# Edits to a nanobody against the nucleoid-associated protein CEE35_06130

A methionine set among acidic side chains was the most distinctive residue of this site on the bacterial nucleoid-associated protein CEE35_06130. The binder was a nanobody of 114 residues, numbered sequentially along the chain, as was the target. All structures were computed, and each effect reported here came from a prediction of the interface, not from an experiment.

Target sequence: MIPDVSKLLRQFQKIQGEMKKVQEELAKEEVNGSSGGGMVEVTINGKFEVVDVRIEKKLLKGDDAEMLEDLILAAVNSAMSKVQELIKERLGQITGGLQLPGMGIPGLFG

Starting nanobody: QVQLVESGGGLVQVGGSLRLSCVVSGSVFRIVLMGWYRQAPGKRREMVADILYSGSTDYAGSVKGRFTISRDNAKKTSYLQMNNVKPEDTGVYYCRLVSLDEYWGQGTQVTVSS

Backbone model:
Amino acid sequence: MIPDVSKLLRQFQKIQGEMKKVQEELAKEEVNGSSGGGMVEVTINGKFEVVDVRIEKKLLKGDDAEMLEDLILAAVNSAMSKVQELIKERLGQITGGLQLPGMGIPGLFG
Amino acid sequence: QVQLVESGGGLVQVGGSLRLSCVVSGSVFRIVLMGWYRQAPGKRREMVADILYSGSTDYAGSVKGRFTISRDNAKKTSYLQMNNVKPEDTGVYYCRLVSLDEYWGQGTQVTVSS
């Protein structure tokens, strides 16, 4: 028995519609990453846009740009990991836990 | 693996002095800050003092002028000199190390008796 292609296409289109809606909702959500025990914080949204960077002023009293660069890098990576987890959780709720190819790659829906 | 070991805690009389030490073992890439926090029973953990890699220090208002933080980079050790202690200084004192991540010691008890 050959599977019903029309039925599979309708289910795929429904999932695509729900994923687009979730992507639009995720664009409004923000997560915070941090490094240095919170001395550097980075806020990123569900479109992977960095929308805020906070650096404690005491870090600016030193004269070590490389240390500050390392802390910022770590905070960005922390925020990136958290937004990827958020996206995975929200898409998992739609797919019932199934992993779709390309899920978690930036720009998949767009 | 990074570990922080506090020592020097104990019983001290009001007006007395005590010196806490925190030794860092293991390899840490960069020490941004070393500090001391404390927690009294039923209260939140609060900052007491910290010292940046630059040597810049910061103190809680309640201990300023009485406590002094210092560090020995060669020994990877921070010190908290506690002078003229008061009953409100009683609590568990925690060493904090900040690099790319942060690390905490398990704490050392300081009890100020009248």

On the target, that methionine, Met67, shared a helix with Glu66, Asp70, Leu71 and Ala74. Nearby lay helical Lys58, Leu59 and Lys61, a loop from Gly62 to Asp64, and a Gly36–Gly37 loop leading to Met39 in a strand. Each trial edited the reference, meaning the best nanobody so far.

## Trial 1. F29S+L52M

Phe29 in CDR1 only grazed target Asp70, and Leu52 in CDR2 rested against target Lys58. Carrying F29S+L52M, the binder was predicted to interact more strongly than the starting design, and it became the reference.

Ser29 had no lasting contact, whereas Met52 reached target Met39 and Leu59 as well as Lys58. Binder Val32 also met Met39. The longer, flexible methionine plausibly filled this nonpolar patch better, although neither edit was tested alone.

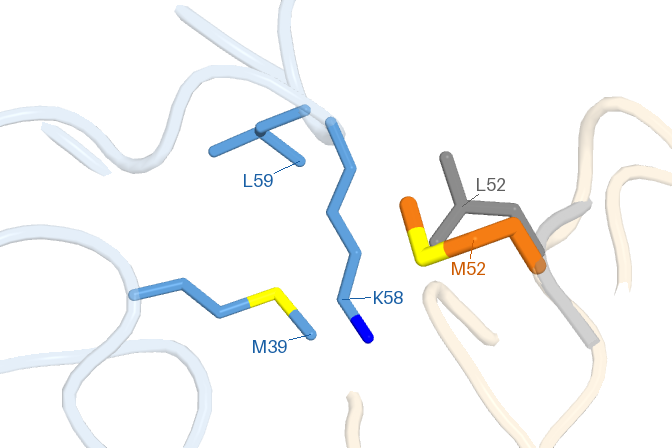
L52M beside target Met39, Lys58 and Leu59, with the old side chain gray, the new one orange and target residues blue. Dashes in these pictures mark polar contacts in a single prediction; the description keeps to bonds found in a majority of the models.

## Trial 2. S54L+S99W

Ser54 in CDR2 brushed target Gly62, and Ser99 in CDR3 brushed target Gly36 and Leu71. The predicted call on S54L+S99W was far worse, so the reference stood.

The variant could not be placed reliably on the target. Both edits swapped a small polar residue for a bulky hydrophobic one, which may have disturbed the loops, but no contacts were available to show this.

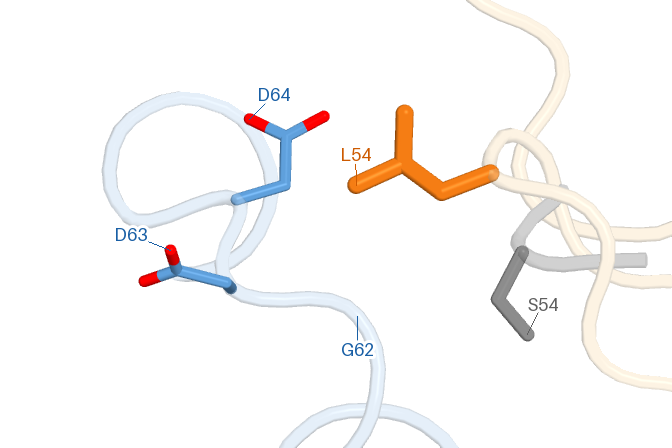
S54L with target Gly62, Asp63 and Asp64.

## Trial 3. D50P+S54N

Asp50 in CDR2 formed a salt bridge with target Lys58, while Ser54 lay at the fringe by target Gly62. Given D50P+S54N, the model expected diminished binding, and the edits were dropped.

Pro50 made no steady contact, and Asn54 only skimmed target Lys61 and Gly62. Binder Met52 lost its contact with target Leu59, and Tyr53 its hydrogen bond to that residue's backbone. Proline removes both the charge and a backbone NH, making it the likelier cause.

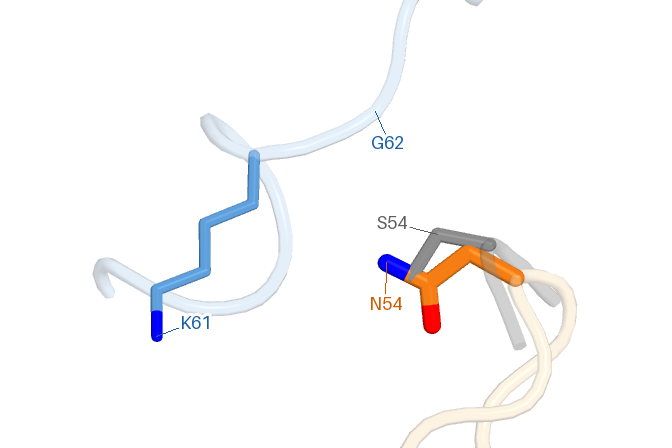
S54N with target Lys61 and Gly62.

## Trial 4. Y53N+L100D

Tyr53 in CDR2 covered target Gly62, Asp64 and Met67 and hydrogen-bonded to the Leu59 backbone. Leu100 in CDR3 lay against target Asp70 and Leu71, its backbone bonded to that of Gly36. For Y53N+L100D, the model expected binding to fall, and the reference was kept.

Asn53 scarcely reached Asp64 and Met67, and Asp100 retained only the backbone bond. A salt bridge from binder Asp58 to target Lys58 evidently did not compensate. Lost packing and an added negative charge near Asp70 were both plausible costs.

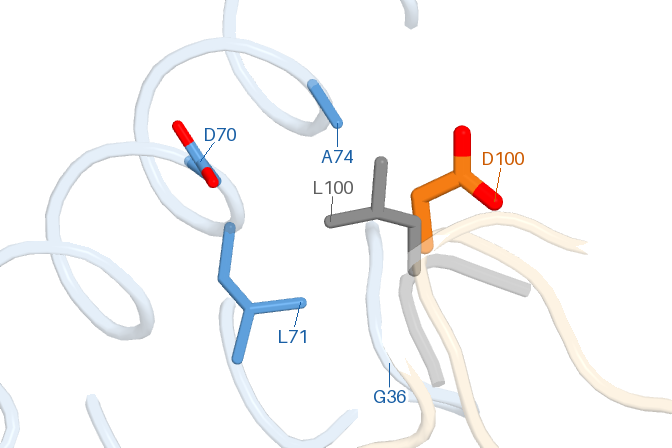
L100D with target Gly36, Asp70, Leu71 and Ala74.

## Trial 5. V32I+L100F

Val32 in CDR1 touched target Met39 and Met67, and Leu100 touched target Gly36, Asp70 and Leu71. Carrying V32I+L100F, the binder formed a weaker predicted interaction and was set aside.

Ile32 added target Leu71, and Phe100 kept the leucine's contacts. However, binder Arg30 lost its salt bridge to Asp70, and binder Glu102 left target Gly37. Two larger side chains converging on Leu71 may have displaced their neighbours.

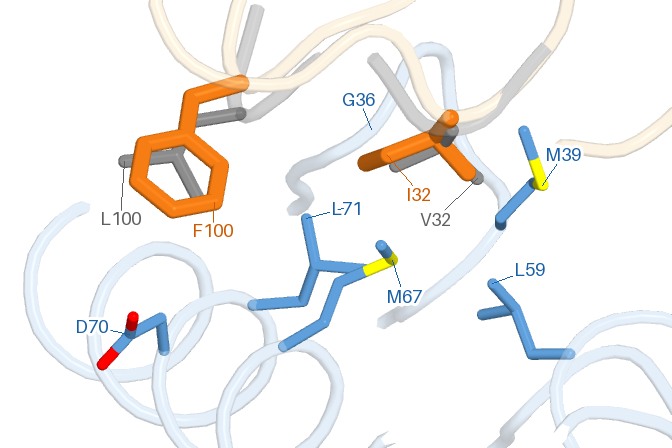
V32I+L100F with target Gly36, Met39, Leu59, Met67, Asp70 and Leu71.

## Trial 6. R30Y+S54N

Arg30 in CDR1 formed salt bridges with target Asp64, Glu66 and Asp70 and leaned on Glu66 and Met67. Ser54 brushed target Gly62. The predicted call on R30Y+S54N was better, and this variant became the reference.

Tyr30 lay against Met67 and Asp70 and hydrogen-bonded to Asp70, while Asn54 stayed peripheral. Binder Tyr53 moved its hydrogen bond from the backbone of target Leu59 to that of Asp63, and Val32 left target Met39. Exposed salt bridges often contribute little because water competes for the charges, so a ring combining packing with a hydrogen bond may have served better. The tyrosine's share was not isolated.

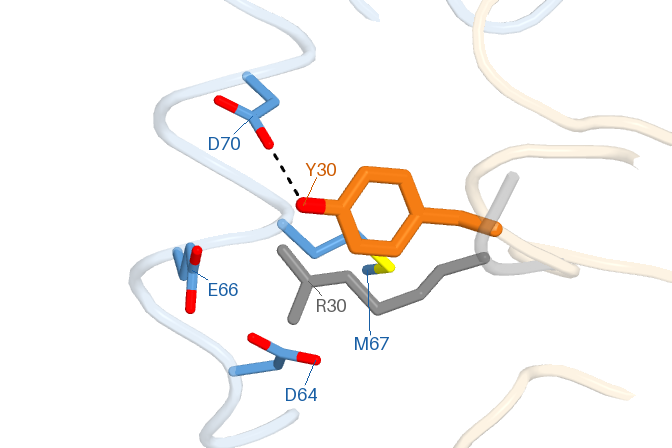
R30Y with target Asp64, Glu66, Met67 and Asp70.

## Trial 7. Y30M+L100R

Tyr30 engaged target Met67 and Asp70, and Leu100 lay against target Asp70 and Leu71. Given Y30M+L100R, predicted binding was diminished, leaving the reference unchanged.

Met30 touched Met67, Asp70 and Leu71 but offered no hydrogen bond. Arg100 kept the backbone bond to target Gly36, paired with Asp70 and reached Ala74, yet lost Leu71. Binder Asp58 also paired with target Lys58. The new salt bridges apparently did not replace what tyrosine and leucine had supplied.

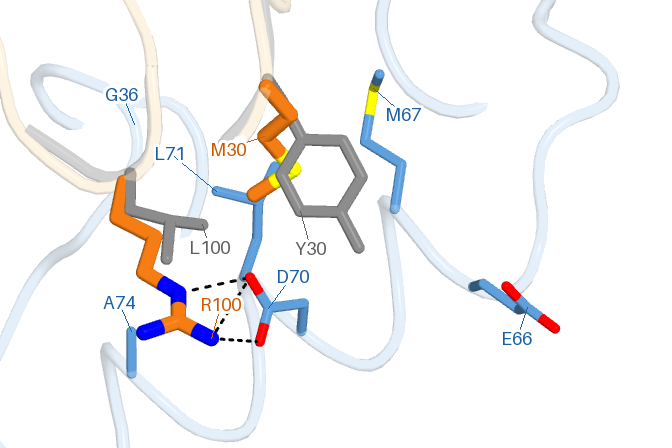
Y30M+L100R with target Gly36, Glu66, Met67, Asp70, Leu71 and Ala74.

## Trial 8. Y30S+D50H

Tyr30 lay across target Met67 and Asp70, and Asp50 paired with target Lys58. For Y30S+D50H, the model expected binding to fall sharply, and the edits were discarded.

Ser30 kept only Met67, and His50 had no stable partner. Binder Met52 came away from target Met39 and Leu59, though Val32 regained Met39. Weakening the hold of both CDR1 and CDR2 probably explained the size of the drop.

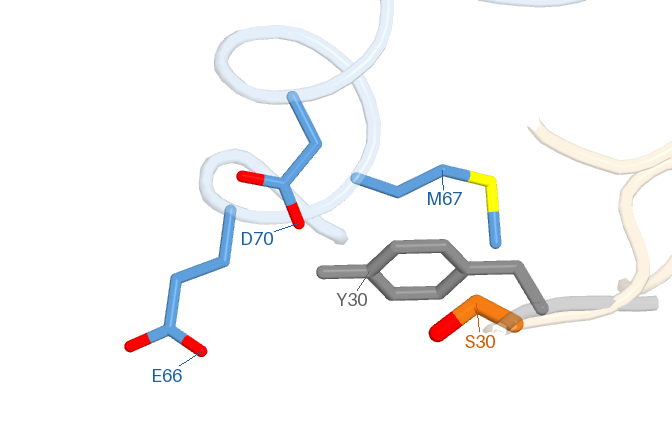
Y30S with target Glu66, Met67 and Asp70.

## Trial 9. Y30A+N54D

Tyr30 contacted target Met67 and Asp70, whereas Asn54 merely skimmed target Lys61 and Gly62. Carrying Y30A+N54D, the binder was predicted to interact more weakly, and the reference stood.

Ala30 hardly reached Met67, while Asp54 settled against Gly62. The hydrogen bond from binder Tyr53 returned to the target Leu59 backbone. Losing the ring and hydroxyl at position 30 was the likelier cost.

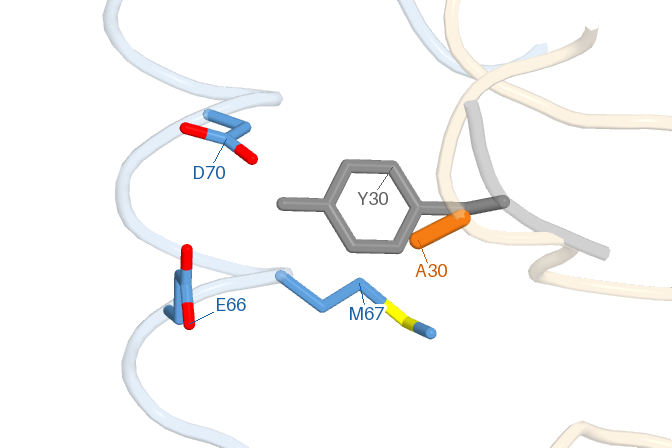
Y30A with target Glu66, Met67 and Asp70.

## Trial 10. Y30N+L33I+Y53T+N54S

Tyr30 and Tyr53 both lay against target Met67. Leu33 in CDR1 grazed target Met39 and Lys58, and Asn54 grazed target Lys61 and Gly62. The predicted call on Y30N+L33I+Y53T+N54S was far worse, and none of the edits was kept.

No dependable binding geometry emerged. Removing both rings from Met67 was a plausible reason, but the four edits could not be separated.

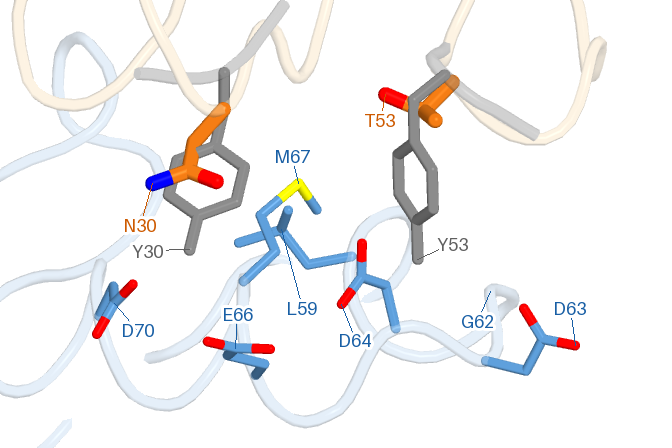
Y30N and Y53T, overlaid on the earlier design's pose, with target Leu59, Gly62, Asp63, Asp64, Glu66, Met67 and Asp70.

## Trial 11. V32F+Y53I

Val32 touched target Met67, and Tyr53 spanned target Gly62, Asp64 and Met67 while bonding to the Asp63 backbone. Given V32F+Y53I, the model expected greatly diminished binding, so the reference remained.

The variant's position on the target was uncertain. Phenylalanine may have been too large for the valine's space, and isoleucine lacks the tyrosine's reach and hydroxyl.

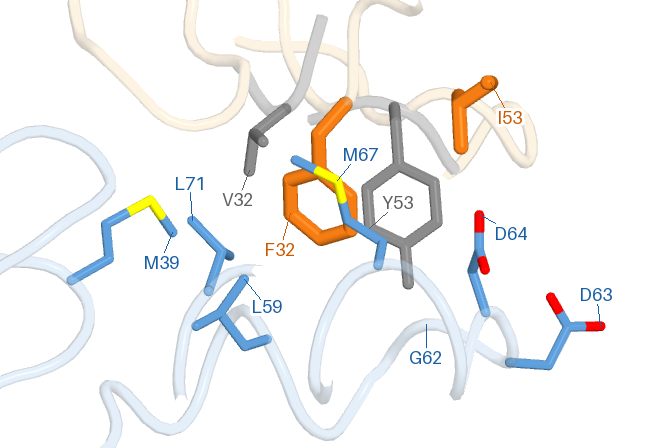
V32F+Y53I with target Met39, Leu59, Gly62, Asp63, Asp64, Met67 and Leu71.

## Trial 12. L33Y+R96S+V98D+L100R

Leu33 grazed target Met39 and Lys58. In CDR3, Arg96 hydrogen-bonded to the target Gly37 backbone, Val98 rested on target Gly36, and Leu100 met target Gly36, Asp70 and Leu71. For L33Y+R96S+V98D+L100R, predicted binding fell steeply, and the variant was dropped.

The model found no convincing complex. Charges replacing two nonpolar CDR3 residues may have spoiled the fit against the glycine loop, though the other edits could also have contributed.

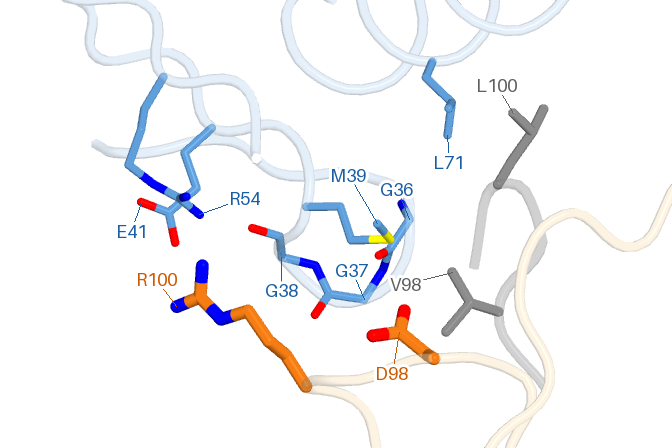
V98D and L100R, overlaid on the earlier design's pose, with target Gly36, Gly37, Gly38, Met39, Glu41, Arg54 and Leu71.

## Trial 13. Y30K+Y53A

Tyr30 bridged target Met67 and Asp70, and Tyr53 bridged Met67 and the target's Gly62–Asp64 loop. Carrying Y30K+Y53A, the binder had a weaker predicted interaction and was not retained.

Lys30 touched Met67 without forming a salt bridge, and Ala53 only brushed Met67. Binder Val32 regained target Met39, and binder Asp58 paired with target Lys58, but these gains apparently did not offset the loss of both rings.

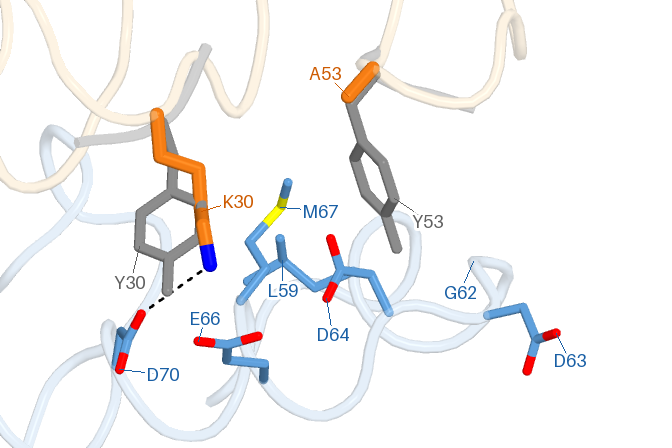
Y30K+Y53A with target Leu59, Gly62, Asp63, Asp64, Glu66, Met67 and Asp70.

## Trial 14. Y53L+N54D

Tyr53 lay along target Met67 and the Gly62–Asp64 loop, while Asn54 skimmed target Lys61 and Gly62. The predicted call on Y53L+N54D was worse, so the reference held.

Leu53 kept only a faint contact with Met67, Asp54 grazed Gly62, and binder Met52 lost target Leu59. Hydrophobicity alone seemed insufficient at position 53, where tyrosine had also bonded to the target backbone.

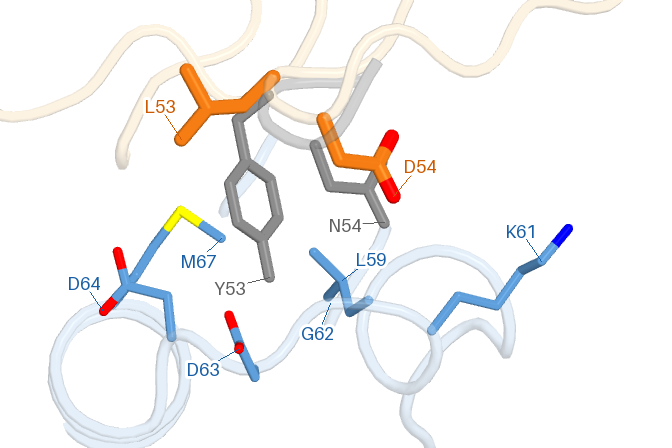
Y53L+N54D with target Leu59, Lys61, Gly62, Asp63, Asp64 and Met67.

## Trial 15. V32I+L100F

The edits of trial 5 recurred on the newer reference, where Val32 touched target Met67 and Leu100 met target Gly36, Asp70 and Leu71. Given V32I+L100F, expected binding was again diminished, and the pair was discarded.

Ile32 added Leu71, and Phe100 preserved the leucine's contacts. Binder Met52 lost target Met39, while Tyr53 and Arg96 lost their hydrogen bonds to the target backbone. Losses elsewhere in both backgrounds suggested that the added bulk shifted the binder.

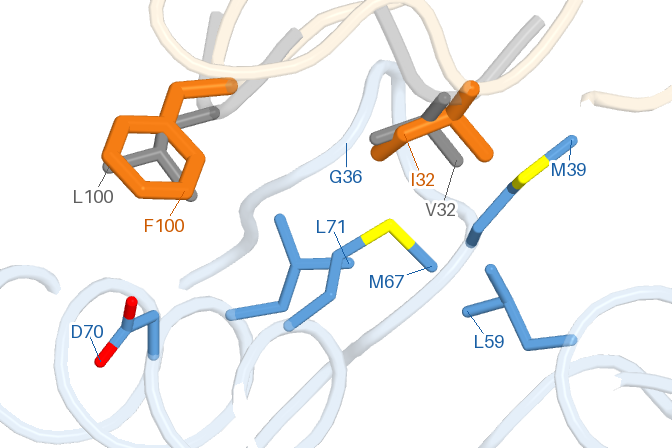
V32I+L100F with target Gly36, Met39, Leu59, Met67, Asp70 and Leu71.

## Trial 16. Y30R+Y53A

Tyr30 and Tyr53 shared target Met67, with hydrogen bonds to target Asp70 and the Asp63 backbone, respectively. For Y30R+Y53A, the model expected binding to fall, and the reference was kept.

Arg30 restored its salt bridges to target Asp64, Glu66 and Asp70, and binder Asp58 paired with target Lys58, but Ala53 had no persistent contact. Even extensive charge pairing seemed a poor substitute for the two tyrosines.

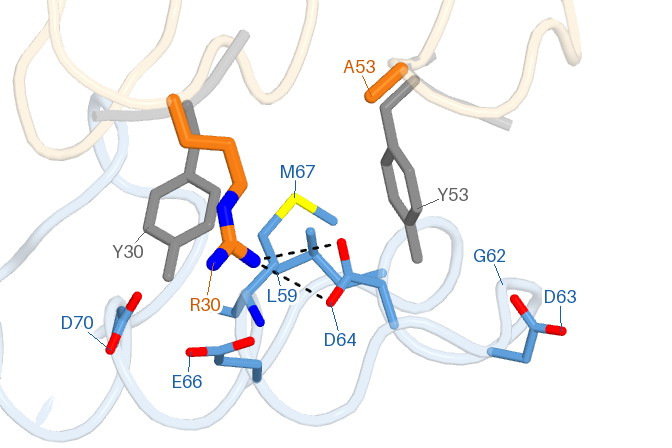
Y30R+Y53A with target Leu59, Gly62, Asp63, Asp64, Glu66, Met67 and Asp70.

## Trial 17. Y30H+E102R

Tyr30 engaged target Met67 and Asp70, and Glu102 in CDR3 rested against target Gly37. Carrying Y30H+E102R, the binder was predicted to interact far more weakly and was set aside.

No trustworthy arrangement was obtained, so contacts could not explain the result. Other replacements of Tyr30 had often left the binder in place, which cast some suspicion on the charge reversal at position 102.

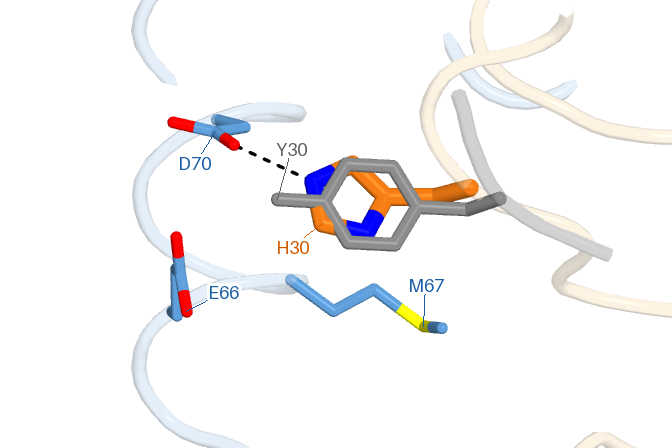
Y30H with target Glu66, Met67 and Asp70.

## Trial 18. D50E+N54E+D58N+R96Q

In CDR2, Asp50 paired with target Lys58, Asn54 skimmed target Lys61 and Gly62, and Asp58 grazed target Lys58. Arg96 bonded to the target Gly37 backbone. The predicted call on D50E+N54E+D58N+R96Q was better, and all four edits entered the reference.

Glu50 kept the salt bridge and Glu54 lay against Lys61 and Gly62, while Asn58 and Gln96 had no steady partners. Binder Tyr53 shifted from target Asp63 and Asp64 to Leu59, bonding to its backbone, and Val32 regained target Met39. The longer acidic side chains may have suited the two lysines, but no single edit could be credited.

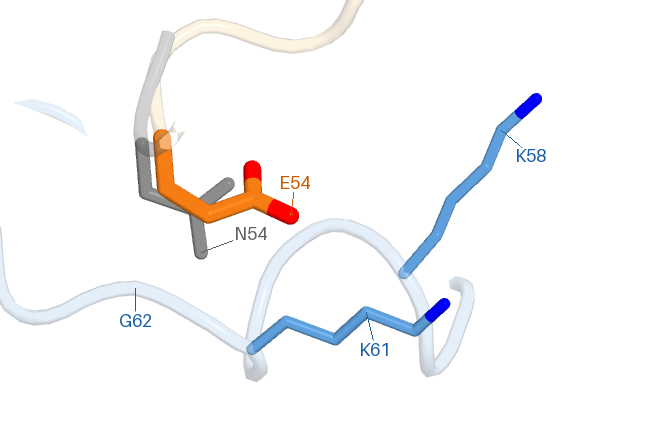
N54E with target Lys58, Lys61 and Gly62.

## Trial 19. S56L+S99Y

Ser56 in CDR2 brushed target Lys61, and Ser99 brushed target Gly36 and Leu71. Given S56L+S99Y, the model expected greatly diminished binding, and the reference stood.

The variant had no well-defined position on the target. As in trial 2, an aromatic residue at position 99 accompanied a large drop, hinting that the CDR3 shape needed a small one, though each trial also added a leucine to CDR2.

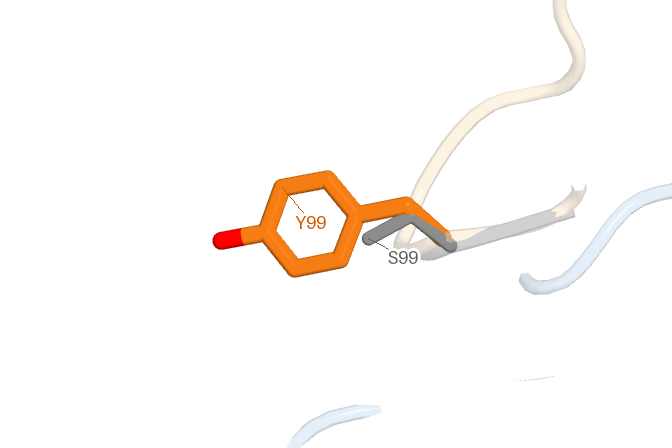
S99Y, with no target residue near enough to be drawn.

## The final design and what the target favored

The best design came from trial 18 and differed from the start by F29S+R30Y+D50E+L52M+S54E+D58N+R96Q. Its predicted binding was far better than that of the starting nanobody, although the modelled interface was only moderately confident.

Final nanobody: QVQLVESGGGLVQVGGSLRLSCVVSGSVSYIVLMGWYRQAPGKRREMVAEIMYEGSTNYAGSVKGRFTISRDNAKKTSYLQMNNVKPEDTGVYYCQLVSLDEYWGQGTQVTVSS

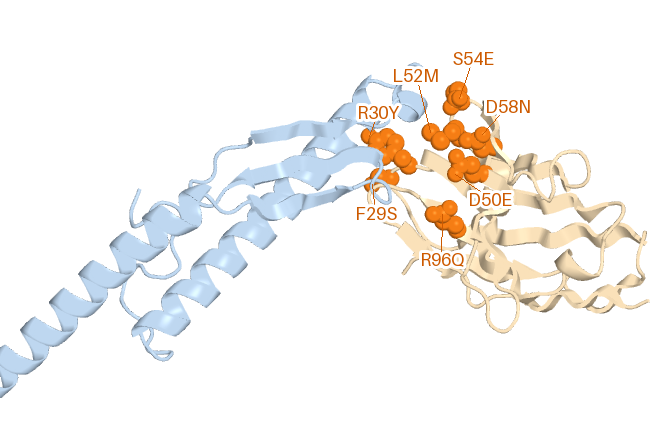
The whole final complex, with the target pale blue, the binder pale orange and side chains that differ from the start as orange spheres.

The predictions favored tyrosines at binder positions 30 and 53, both against target Met67. In the final model, Tyr30 hydrogen-bonded to target Asp70 and the Glu66 backbone, and Tyr53 to the backbones of target Leu59 and Gly62. Between the loops, they favored moderately sized nonpolar residues: Val32, Leu33 and Met52 around target Met39, Val98 against Gly36 and Met39, and Leu100 against Asp70 and Leu71, with its backbone bonded to Gly36. An acid at binder position 50, paired with target Lys58, appeared in every reference, and the best design also placed Glu54 beside target Lys61 and kept Glu102 against Gly37.

Because edits always came in groups, these preferences remained inferences. The predictions disfavored replacing either tyrosine, removing the acid at position 50, enlarging positions 32 and 100 together, and placing charges at 98 or 100. Variants with an aromatic residue at 99 or arginine at 102 also fared poorly. Despite the target's acidic patch, the predictions favored close packing and hydrogen bonds there over additional salt bridges.